# Fitting an antibody to the helices of a DUF2007 protein

A helical surface that mixes oily and charged side chains poses a chemical problem: a binder must cover the nonpolar parts without stranding the polar groups beside them. Here that surface belonged to a DUF2007 domain-containing protein from Robertkochia, and the binder was an antibody Fv. All structures, and all verdicts on binding, were computed rather than measured.

Target sequence: MSEASYEHLFTGSEVKVILLKEHLKKFDIIPVTRNESESGRVAGFAPAVFNQIQVFVHKDELEKSRAVLENLQHELDNLPQE

Starting antibody: VH: QVQLKQSDAELVKPGASVKISCKASGYSFTYYQIHWVKQKPEQGLDWIGYIWAGAGLIKYNEKFKDKVTLTADKSSSTASMHLNSLTSEDSAVYFCKRDGIELSYWGQGTTLTVSS VL: DILMTQSHKFMSTSVGDRVSITCKASQDVRNRLAWYQQKPGRSPKVLIYSATSRATGVPDRFTGSGSGTDFTLTISNVQSEDLTDYFCQQRYSLPFTFGVGTKLELK

Co-folded model of the target and the binder:
């Protein structure tokens, strides 16, 4: 229900998500996060994507959040993939 | 549409200081970094640094940190680059740009000539 | 600093030819490589981003390839307007460094 107004922005390691959230906060954007690593515990699954966190923002903030993400890309690239 | 309008060409004497401005329009100025690039005649490009007004962040190429100071005025959507202690090595075209992965918007360039 | 090397400052070609411009990074830059075109008196224009992705509005005769340290911009069916300067830039690590450029000239 509430996720119907939220859009996916980014998926990455905890360290990357922390950095992204710190920058989004400077622009008064508070995302919702979801731990994706648990998907591999569903019966019959191939190896899971470990320690990946999905980041969602309200659809009204998506364009601005993409701008922040785009400008942060080189710092994200230089962080561990965990 | 996104536009970056730079200040006019400058002719200055060695030892002087200069400010090159870059006025942004057509987008949310504070959300994007403004990068600065130096191009000497028949030379490649040198990345100088960026200012990210909304994040309160500035980064310099170590090569330019004692030469250049970057500022931004959010109310006028204007980024500025201040160059000090000018020498002939500072003669170049200077570009501002709103950086991006897929799209990159460049100012028209500002020619600085330092003439003894 | 990551050194970006374009081994040829000048390359001669003819309209209709296929030409490849190379760029080598001194260390791994992943796919964080851009190609720019610059015409005299103009600002640079991005052609390729993320090593292989064509920017919006760029003709499909421009193709980027490579990853890591070795990158190539290929221009198929060269047009007269393509006879100008091309730079690579790594966007992986600050400072974002450029190659010195390759000027494509009429043979």
């Amino acid at each position: 229900m509430s996720e119907a107004s939220y859009e996916h922005l980014f998926t990455g390691s905890e360290v990357k998500v922390i950095l992204l959230k710190e920058h989004l906060k400077k622009f008064d954007i508070i995302p919702v996060t979801r731990n994706e690593s648990e998907s591999g515990r569903v019966a019959g699954f191939a190896p899971a994507v470990f320690n990946q966190i999905q980041v969602f923002v309200h659809k009204d903030e998506l364009e601005k959040s993409r701008a922040v993400l785009e400008n942060l890309q080189h710092e994200l690239d230089n962080l561990p993939q965990e | 549409q996104v536009q970056l309008k730079q200040s006019d060409a400058e002719l200055v004497k060695p030892g002087a200081s200069v400010k090159i401005s870059c006025k942004a329009s057509g987008y949310s100025f504070t959300y994007y970094q403004i990068h600065w690039v130096k191009q000497k005649p028949e030379q490649g490009l040198d990345w100088i640094g960026y200012i990210w007004a909304g994040a309160g962040l500035i980064k310099y190429n170590e090569k330019f940190k004692d030469k250049v100071t970057l500022t931004a005025d959010k109310s006028s959507s204007t980024a500025s680059m201040h160059l000090n202690s000018l020498t002939s090595e500072d003669s170049a075209v200077y570009f501002c740009k709103r950086d991006g992965i897929e799209l990159s918007y460049w100012g028209q360039g500002t020619t600085l000539t330092v003439s003894s | 600093d990551i050194l970006m090397t374009q081994s040829h400052k000048f390359m001669s070609t003819s309209v209709g030819d296929r030409v490849s411009i190379t760029c080598k990074a001194s260390q791994d830059v992943r796919n964080r490589l851009a190609w720019y075109q610059q015409k005299p008196g103009r600002s640079p224009k991005v052609l390729i981003y993320s090593a292989t992705s064509r920017a919006t509005g760029v003709p499909d005769r421009f193709t980027g390839s490579g990853s890591g340290t070795d990158f190539t911009l290929t221009i198929s069916n060269v047009q007269s307007e393509d006879l100008t300067d091309y730079f690579c830039q790594q966007r992986y690590s600050l400072p974002f460094t450029f190659g010195v450029g390759t000027k494509l000239e009429l043979k």

The prefixes H: and L: mark the antibody's heavy and light chains, each numbered sequentially, and unprefixed residues belong to the target. In the starting model, the heavy chain covered Phe27 and the stretch from Lys64 to Leu72, while the light chain met Gln73, His74, Asp77 and Asn78. Each design was built on and compared with the template, meaning the best sequence so far.

## Design 1: H:Tyr31→Arg and H:Tyr32→Glu

Judged against the template, this variant's predicted hold on the target was far looser. In CDR-H1, H:Tyr31 had rested against Phe27 and Lys64, and H:Tyr32 against Ala67. The variant could not be placed reliably, so its contacts were unknown, but charges plausibly made poor substitutes for rings on this largely nonpolar patch.

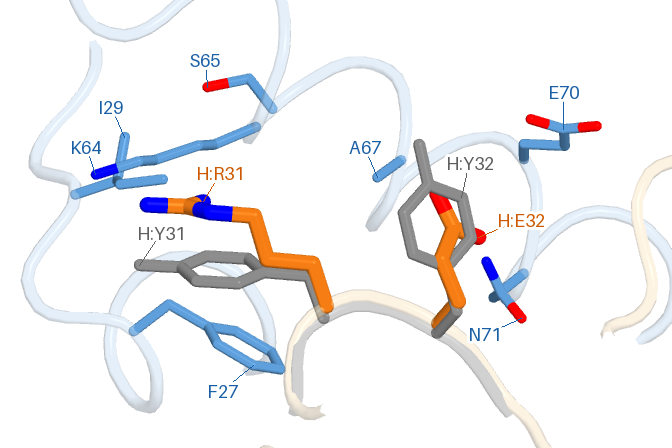
H:Tyr31→Arg and H:Tyr32→Glu, laid onto the template's pose near Phe27, Lys64 and Ala67, with old side chains gray, new ones orange and target residues blue. Only one of the repeated predictions is pictured each time, with dashes for its possible hydrogen bonds; a bond that most other predictions lack is treated as absent in the text.

## Design 2: H:Tyr32→Phe and L:Tyr92→Gln

With these changes, predicted affinity held steady. H:Phe32 still covered Ala67, suggesting that the hydroxyl was dispensable. In CDR-L3, L:Gln92 gave up the tyrosine's packing against Asp77 and Asn78 but kept the backbone hydrogen bond to Asn78, which needs no particular side chain.

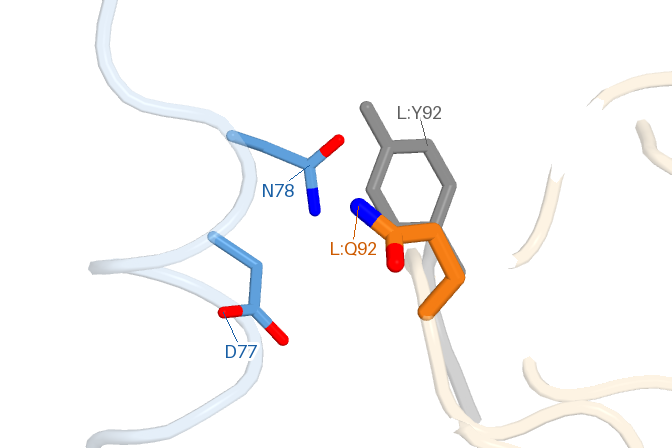
L:Tyr92→Gln beside Asp77 and Asn78.

## Design 3: H:Gly100→Leu

The modelled effect on binding was a probable impairment. The CDR-H3 glycine had only grazed Glu70, and leucine found no lasting partner, although H:Tyr50 gained contact with His74. The contacts did not explain the loss; the loop may have needed glycine's flexibility or small size.

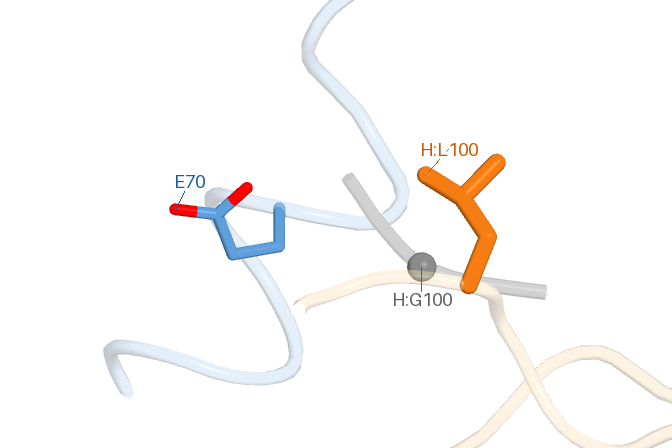
H:Gly100→Leu near Glu70.

## Design 4: H:Tyr31→Asp and H:Tyr32→Ala

This pair was predicted to be a large regression from the template. H:Asp31 touched Lys64 but not Phe27, and H:Ala32 left Ala67 and only brushed Asn71. Elsewhere, H:Lys59 gained a salt bridge to Glu75 and H:Tyr50 met His74, which apparently could not repay the lost nonpolar cover.

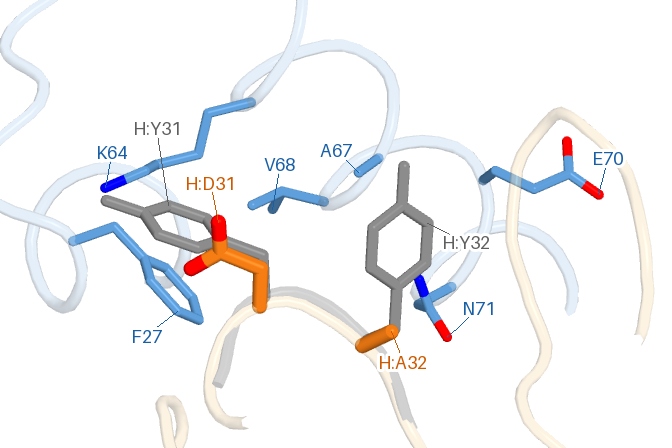
H:Tyr31→Asp and H:Tyr32→Ala with Phe27, Lys64, Ala67 and Asn71.

## Design 5: H:Trp52→Thr and H:Ile101→Thr

The variant's computed grip was much weaker than the template's. H:Trp52 of CDR-H2 had spanned His23, Phe27, Val68, Asn71 and Leu72, while H:Ile101 of CDR-H3 had leaned on Glu70 and bonded to it through the backbone. No dependable pose emerged. Threonine is too small to fill an indole's space, making H:Trp52→Thr the likelier cause, though neither change was tested alone.

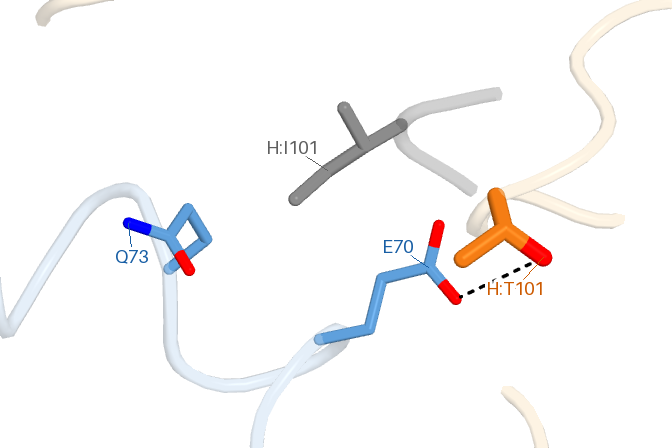
H:Ile101→Thr beside Glu70 and Gln73.

## Design 6: L:Arg32→Lys

This change left predicted affinity about where it was. The CDR-L1 arginine had packed against Gln73 and formed a salt bridge with Asp77. Lysine kept the bridge and shifted its packing to Asp77, so the positive charge seemed to matter more than the group carrying it.

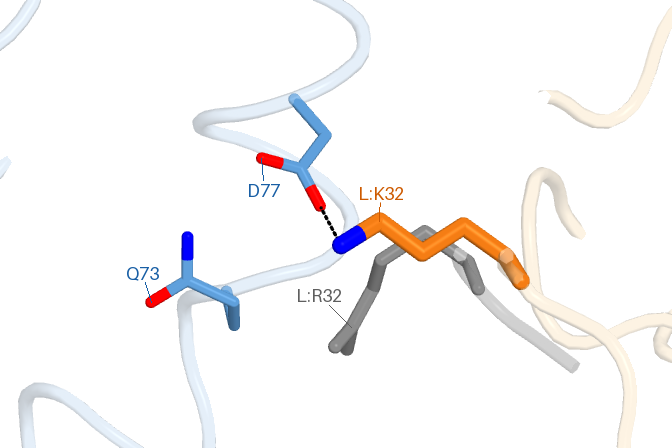
L:Arg32→Lys with Gln73 and Asp77.

## Design 7: H:Ser28→Asp and L:Tyr92→Phe

Together these were a probable improvement in modelled binding, and both entered the template. Neither serine nor aspartate at H:28, in CDR-H1, held a steady target contact. L:Phe92 reproduced the tyrosine's packing on Asp77 and Asn78 and its backbone bond. The visible gain lay elsewhere, as H:Tyr31 now reached Val68, so the changed residues' own contacts offered no explanation.

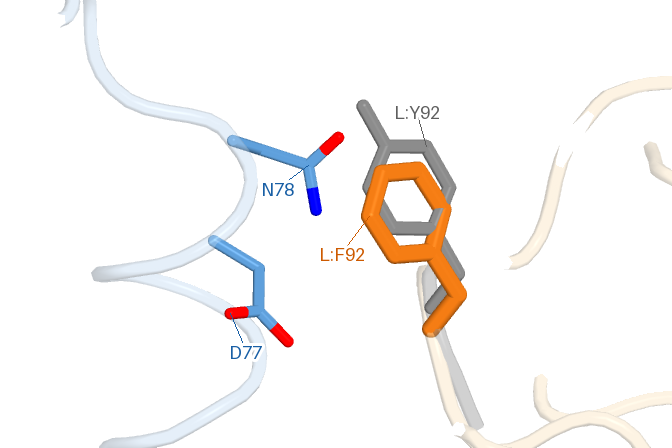
L:Tyr92→Phe beside Asp77 and Asn78.

## Design 8: H:Tyr31→Ile and H:Glu102→Lys

The pair was predicted to improve on the template, and both changes were carried forward. H:Ile31 lost Val68 but kept Phe27 and Lys64, whose ring and long aliphatic stem suit a nonpolar partner. In CDR-H3, H:Glu102 had sat at the fringe of Glu70, whereas H:Lys102 made a backbone hydrogen bond to it. Removing a like charge may have helped, but the credit could not be divided.

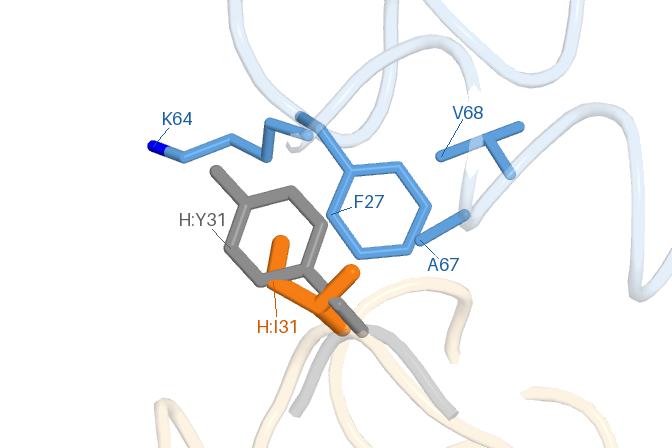
H:Tyr31→Ile among Phe27, Lys64, Ala67 and Val68.

## Design 9: H:Leu57→Phe and H:Gly100→Leu

Against the template, the predicted hold was looser. In CDR-H2, H:Phe57 turned glancing contacts with His23 and Lys26 into real packing, and this time H:Leu100 lay against Glu70. However, H:Lys102 lost its backbone bond. Added contact was evidently not enough, and Design 3 pointed to the leucine as the likelier liability.

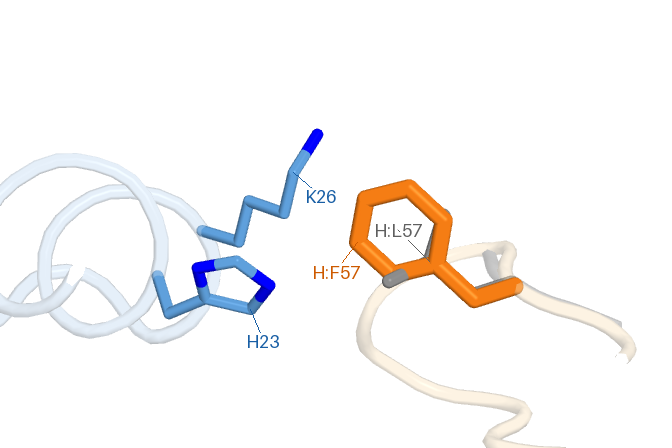
H:Leu57→Phe next to His23 and Lys26.

## Design 10: H:Tyr32→Phe and L:Phe92→Leu

Computed affinity stayed level with these changes. H:Phe32 again preserved the contact with Ala67. L:Leu92 stopped packing against Asn78 but retained the backbone bond to it and still touched Asp77. As in Design 2, a ring at L:92 appeared optional.

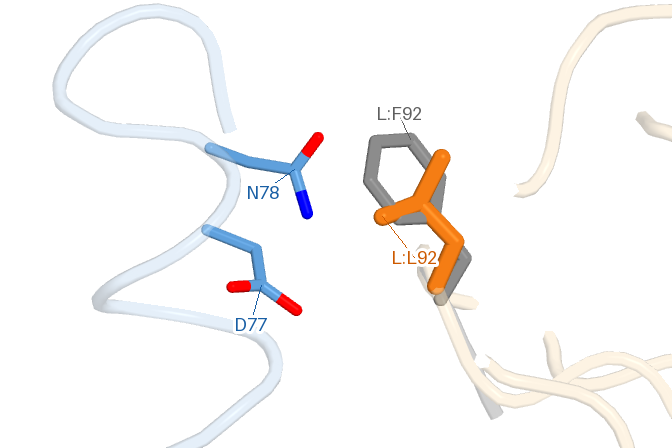
L:Phe92→Leu beside Asp77 and Asn78.

## Design 11: H:Thr30→Lys

For predicted binding, this was probably a wash. Threonine and lysine alike only skimmed Phe27 from the edge of CDR-H1. The backbone bond from H:Lys102 to Glu70 disappeared without evident cost, suggesting that it contributed little by itself.

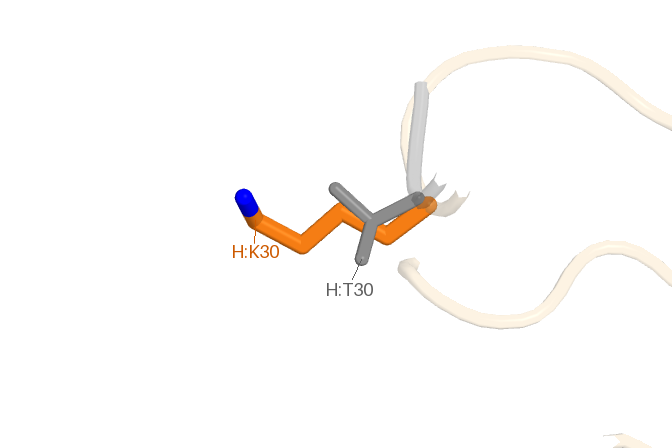
H:Thr30→Lys, with no target residue close enough to be drawn.

## Design 12: L:Phe92→Tyr

This reversion brought no predicted change from the template. Both rings packed on Asp77 and Asn78 and kept the backbone bond. The hydroxyl's indifference hinted that H:Ser28→Asp had driven the gain in Design 7, although the template had changed since then.

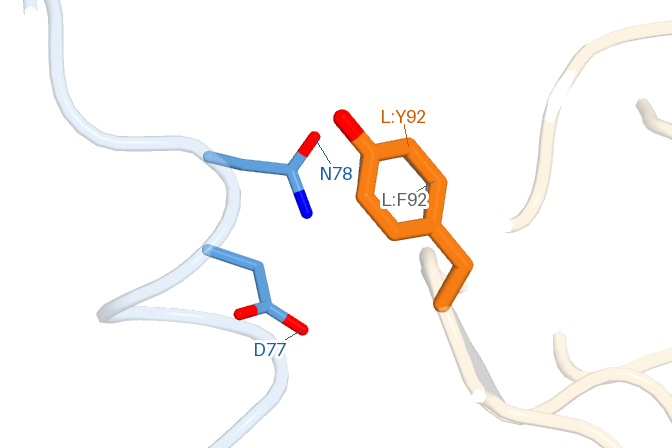
L:Phe92→Tyr beside Asp77 and Asn78.

## Design 13: H:Ile31→Arg and H:Asp99→Glu

The variant was modelled as holding the target less firmly than the template did. H:Arg31 lost Phe27 and touched only Lys64, a like charge. In CDR-H3, H:Glu99 remained as marginal to Asn71 as the aspartate had been, and H:Lys102 lost its bond to Glu70. The result fitted a dislike of charge at H:31, without isolating it.

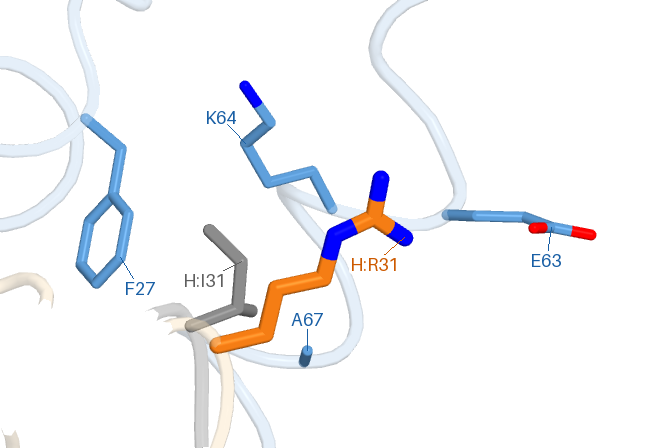
H:Ile31→Arg with Phe27, Glu63, Lys64 and Ala67.

## Design 14: H:Gly54→Ala and H:Lys102→Tyr

With this pair, predicted affinity fell sharply. The CDR-H2 glycine had lain lightly against Lys26 and Phe27, and alanine pressed on Phe27. H:Tyr102 exchanged the backbone bond to Glu70 for packing. These contacts hardly explained so large a loss, but a methyl group could have strained a turn that relied on glycine.

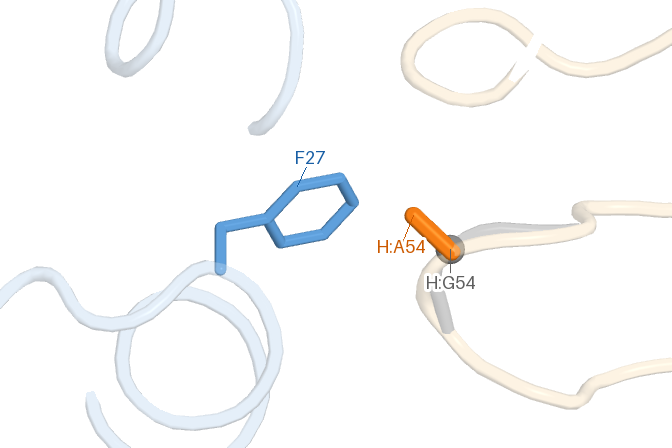
H:Gly54→Ala next to Phe27.

## Design 15: H:Ile31→Asn and H:Gly54→Lys

The predicted effect on binding was a severe impairment, and the complex could not be modelled with confidence. Asparagine replaced a nonpolar partner of Phe27 and Lys64, while lysine added bulk and positive charge where glycine had bordered Lys26 and Phe27. Either could have been responsible.

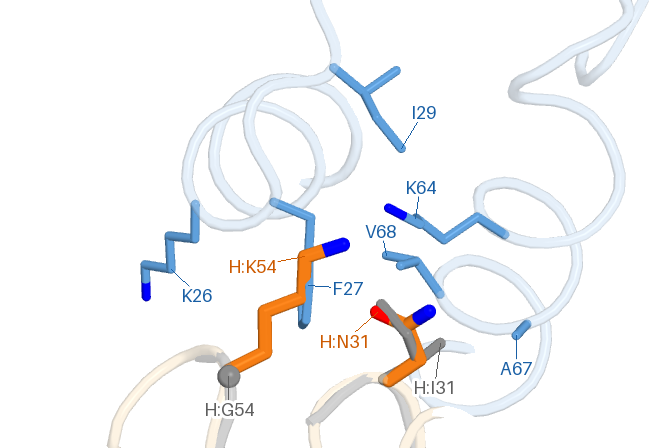
H:Ile31→Asn and H:Gly54→Lys, laid onto the template's pose near Lys26, Phe27 and Lys64.

## Design 16: H:Asp99→His

This single change was a predicted improvement and became part of the template. Aspartate had scarcely reached Asn71, whereas histidine packed against it. A flat imidazole can lie against an amide, and the change also removed a negative charge near Glu70. Either effect might have helped, and the glutamate in Design 13 had offered neither.

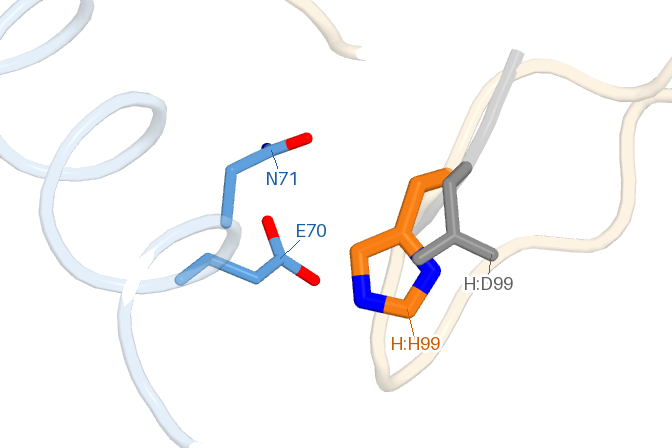
H:Asp99→His beside Glu70 and Asn71.

## Design 17: H:Ile31→Trp and H:Ile101→Asn

Compared with the template, the predicted hold was neither firmer nor looser. H:Trp31 left Phe27 and lay along Glu63, Lys64 and Ala67, so other packing could apparently substitute for that contact. H:Asn101 lost the isoleucine's contact with Gln73 but kept both packing and a backbone bond at Glu70, and H:Tyr50 gained His74. Gains and losses may have cancelled.

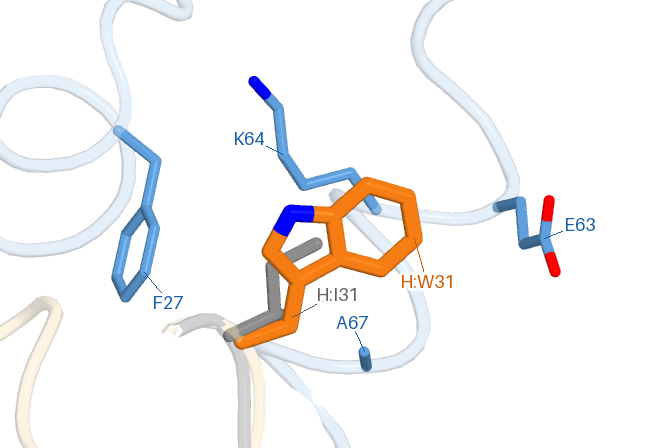
H:Ile31→Trp with Phe27, Glu63, Lys64 and Ala67.

## Design 18: H:Thr30→Ser

Predicted affinity was essentially unmoved by this change. Serine, like threonine and lysine before it, made only faint contact with Phe27, as suited a position at the rim of the interface.

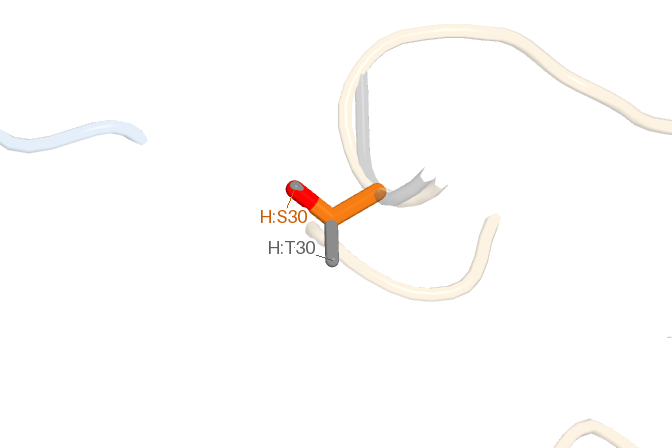
H:Thr30→Ser, with no target residue near enough to appear.

## What this target asked of a binder

The best sequence was Design 16, which carried H:Ser28→Asp, H:Tyr31→Ile, H:Asp99→His, H:Glu102→Lys and L:Tyr92→Phe. It was predicted to bind far better than the starting antibody, and its interface was modelled with confidence.

Final antibody: VH: QVQLKQSDAELVKPGASVKISCKASGYDFTIYQIHWVKQKPEQGLDWIGYIWAGAGLIKYNEKFKDKVTLTADKSSSTASMHLNSLTSEDSAVYFCKRHGIKLSYWGQGTTLTVSS VL: DILMTQSHKFMSTSVGDRVSITCKASQDVRNRLAWYQQKPGRSPKVLIYSATSRATGVPDRFTGSGSGTDFTLTISNVQSEDLTDYFCQQRFSLPFTFGVGTKLELK

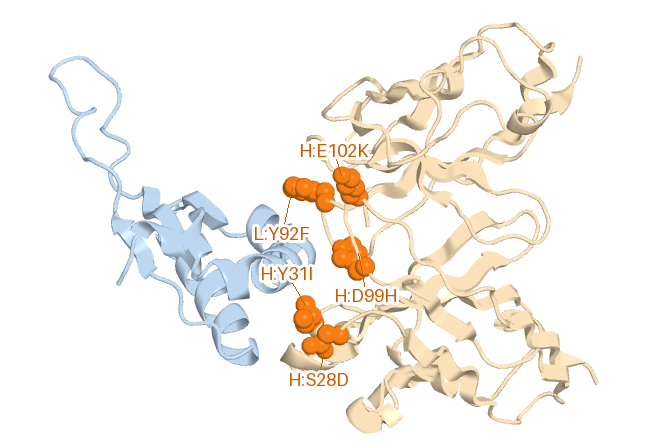
The whole final complex, with the target pale blue, the binder pale orange and side chains that differ from the start shown as orange spheres.

The predictions favored nonpolar cover over Phe27 and the neighboring helix: tryptophan at H:52, a sizeable hydrophobic residue at H:31 and an aromatic ring at H:32 against Ala67. At Asn71 they favored histidine at H:99, alongside the hydrogen bonds of the untested H:Gln33. Glu70 took a backbone bond from H:101, whether isoleucine or asparagine. Lysine at H:102 and aspartate at H:28 came with gains, though neither was tested alone.

On the light chain, the models paired Asp77 with positive charge, from L:Arg30 and either arginine or lysine at L:32. L:Leu94 and L:Phe96, never varied, covered His74. L:92 kept its backbone bond to Asn78 with every side chain tried, and H:30 was similarly tolerant.

The predictions disfavored leucine at H:100. In paired changes, they also weighed against charged or small polar residues at H:31, removing the rings at H:32 or H:52, and replacing H:Gly54, even where the substitute touched more of the target.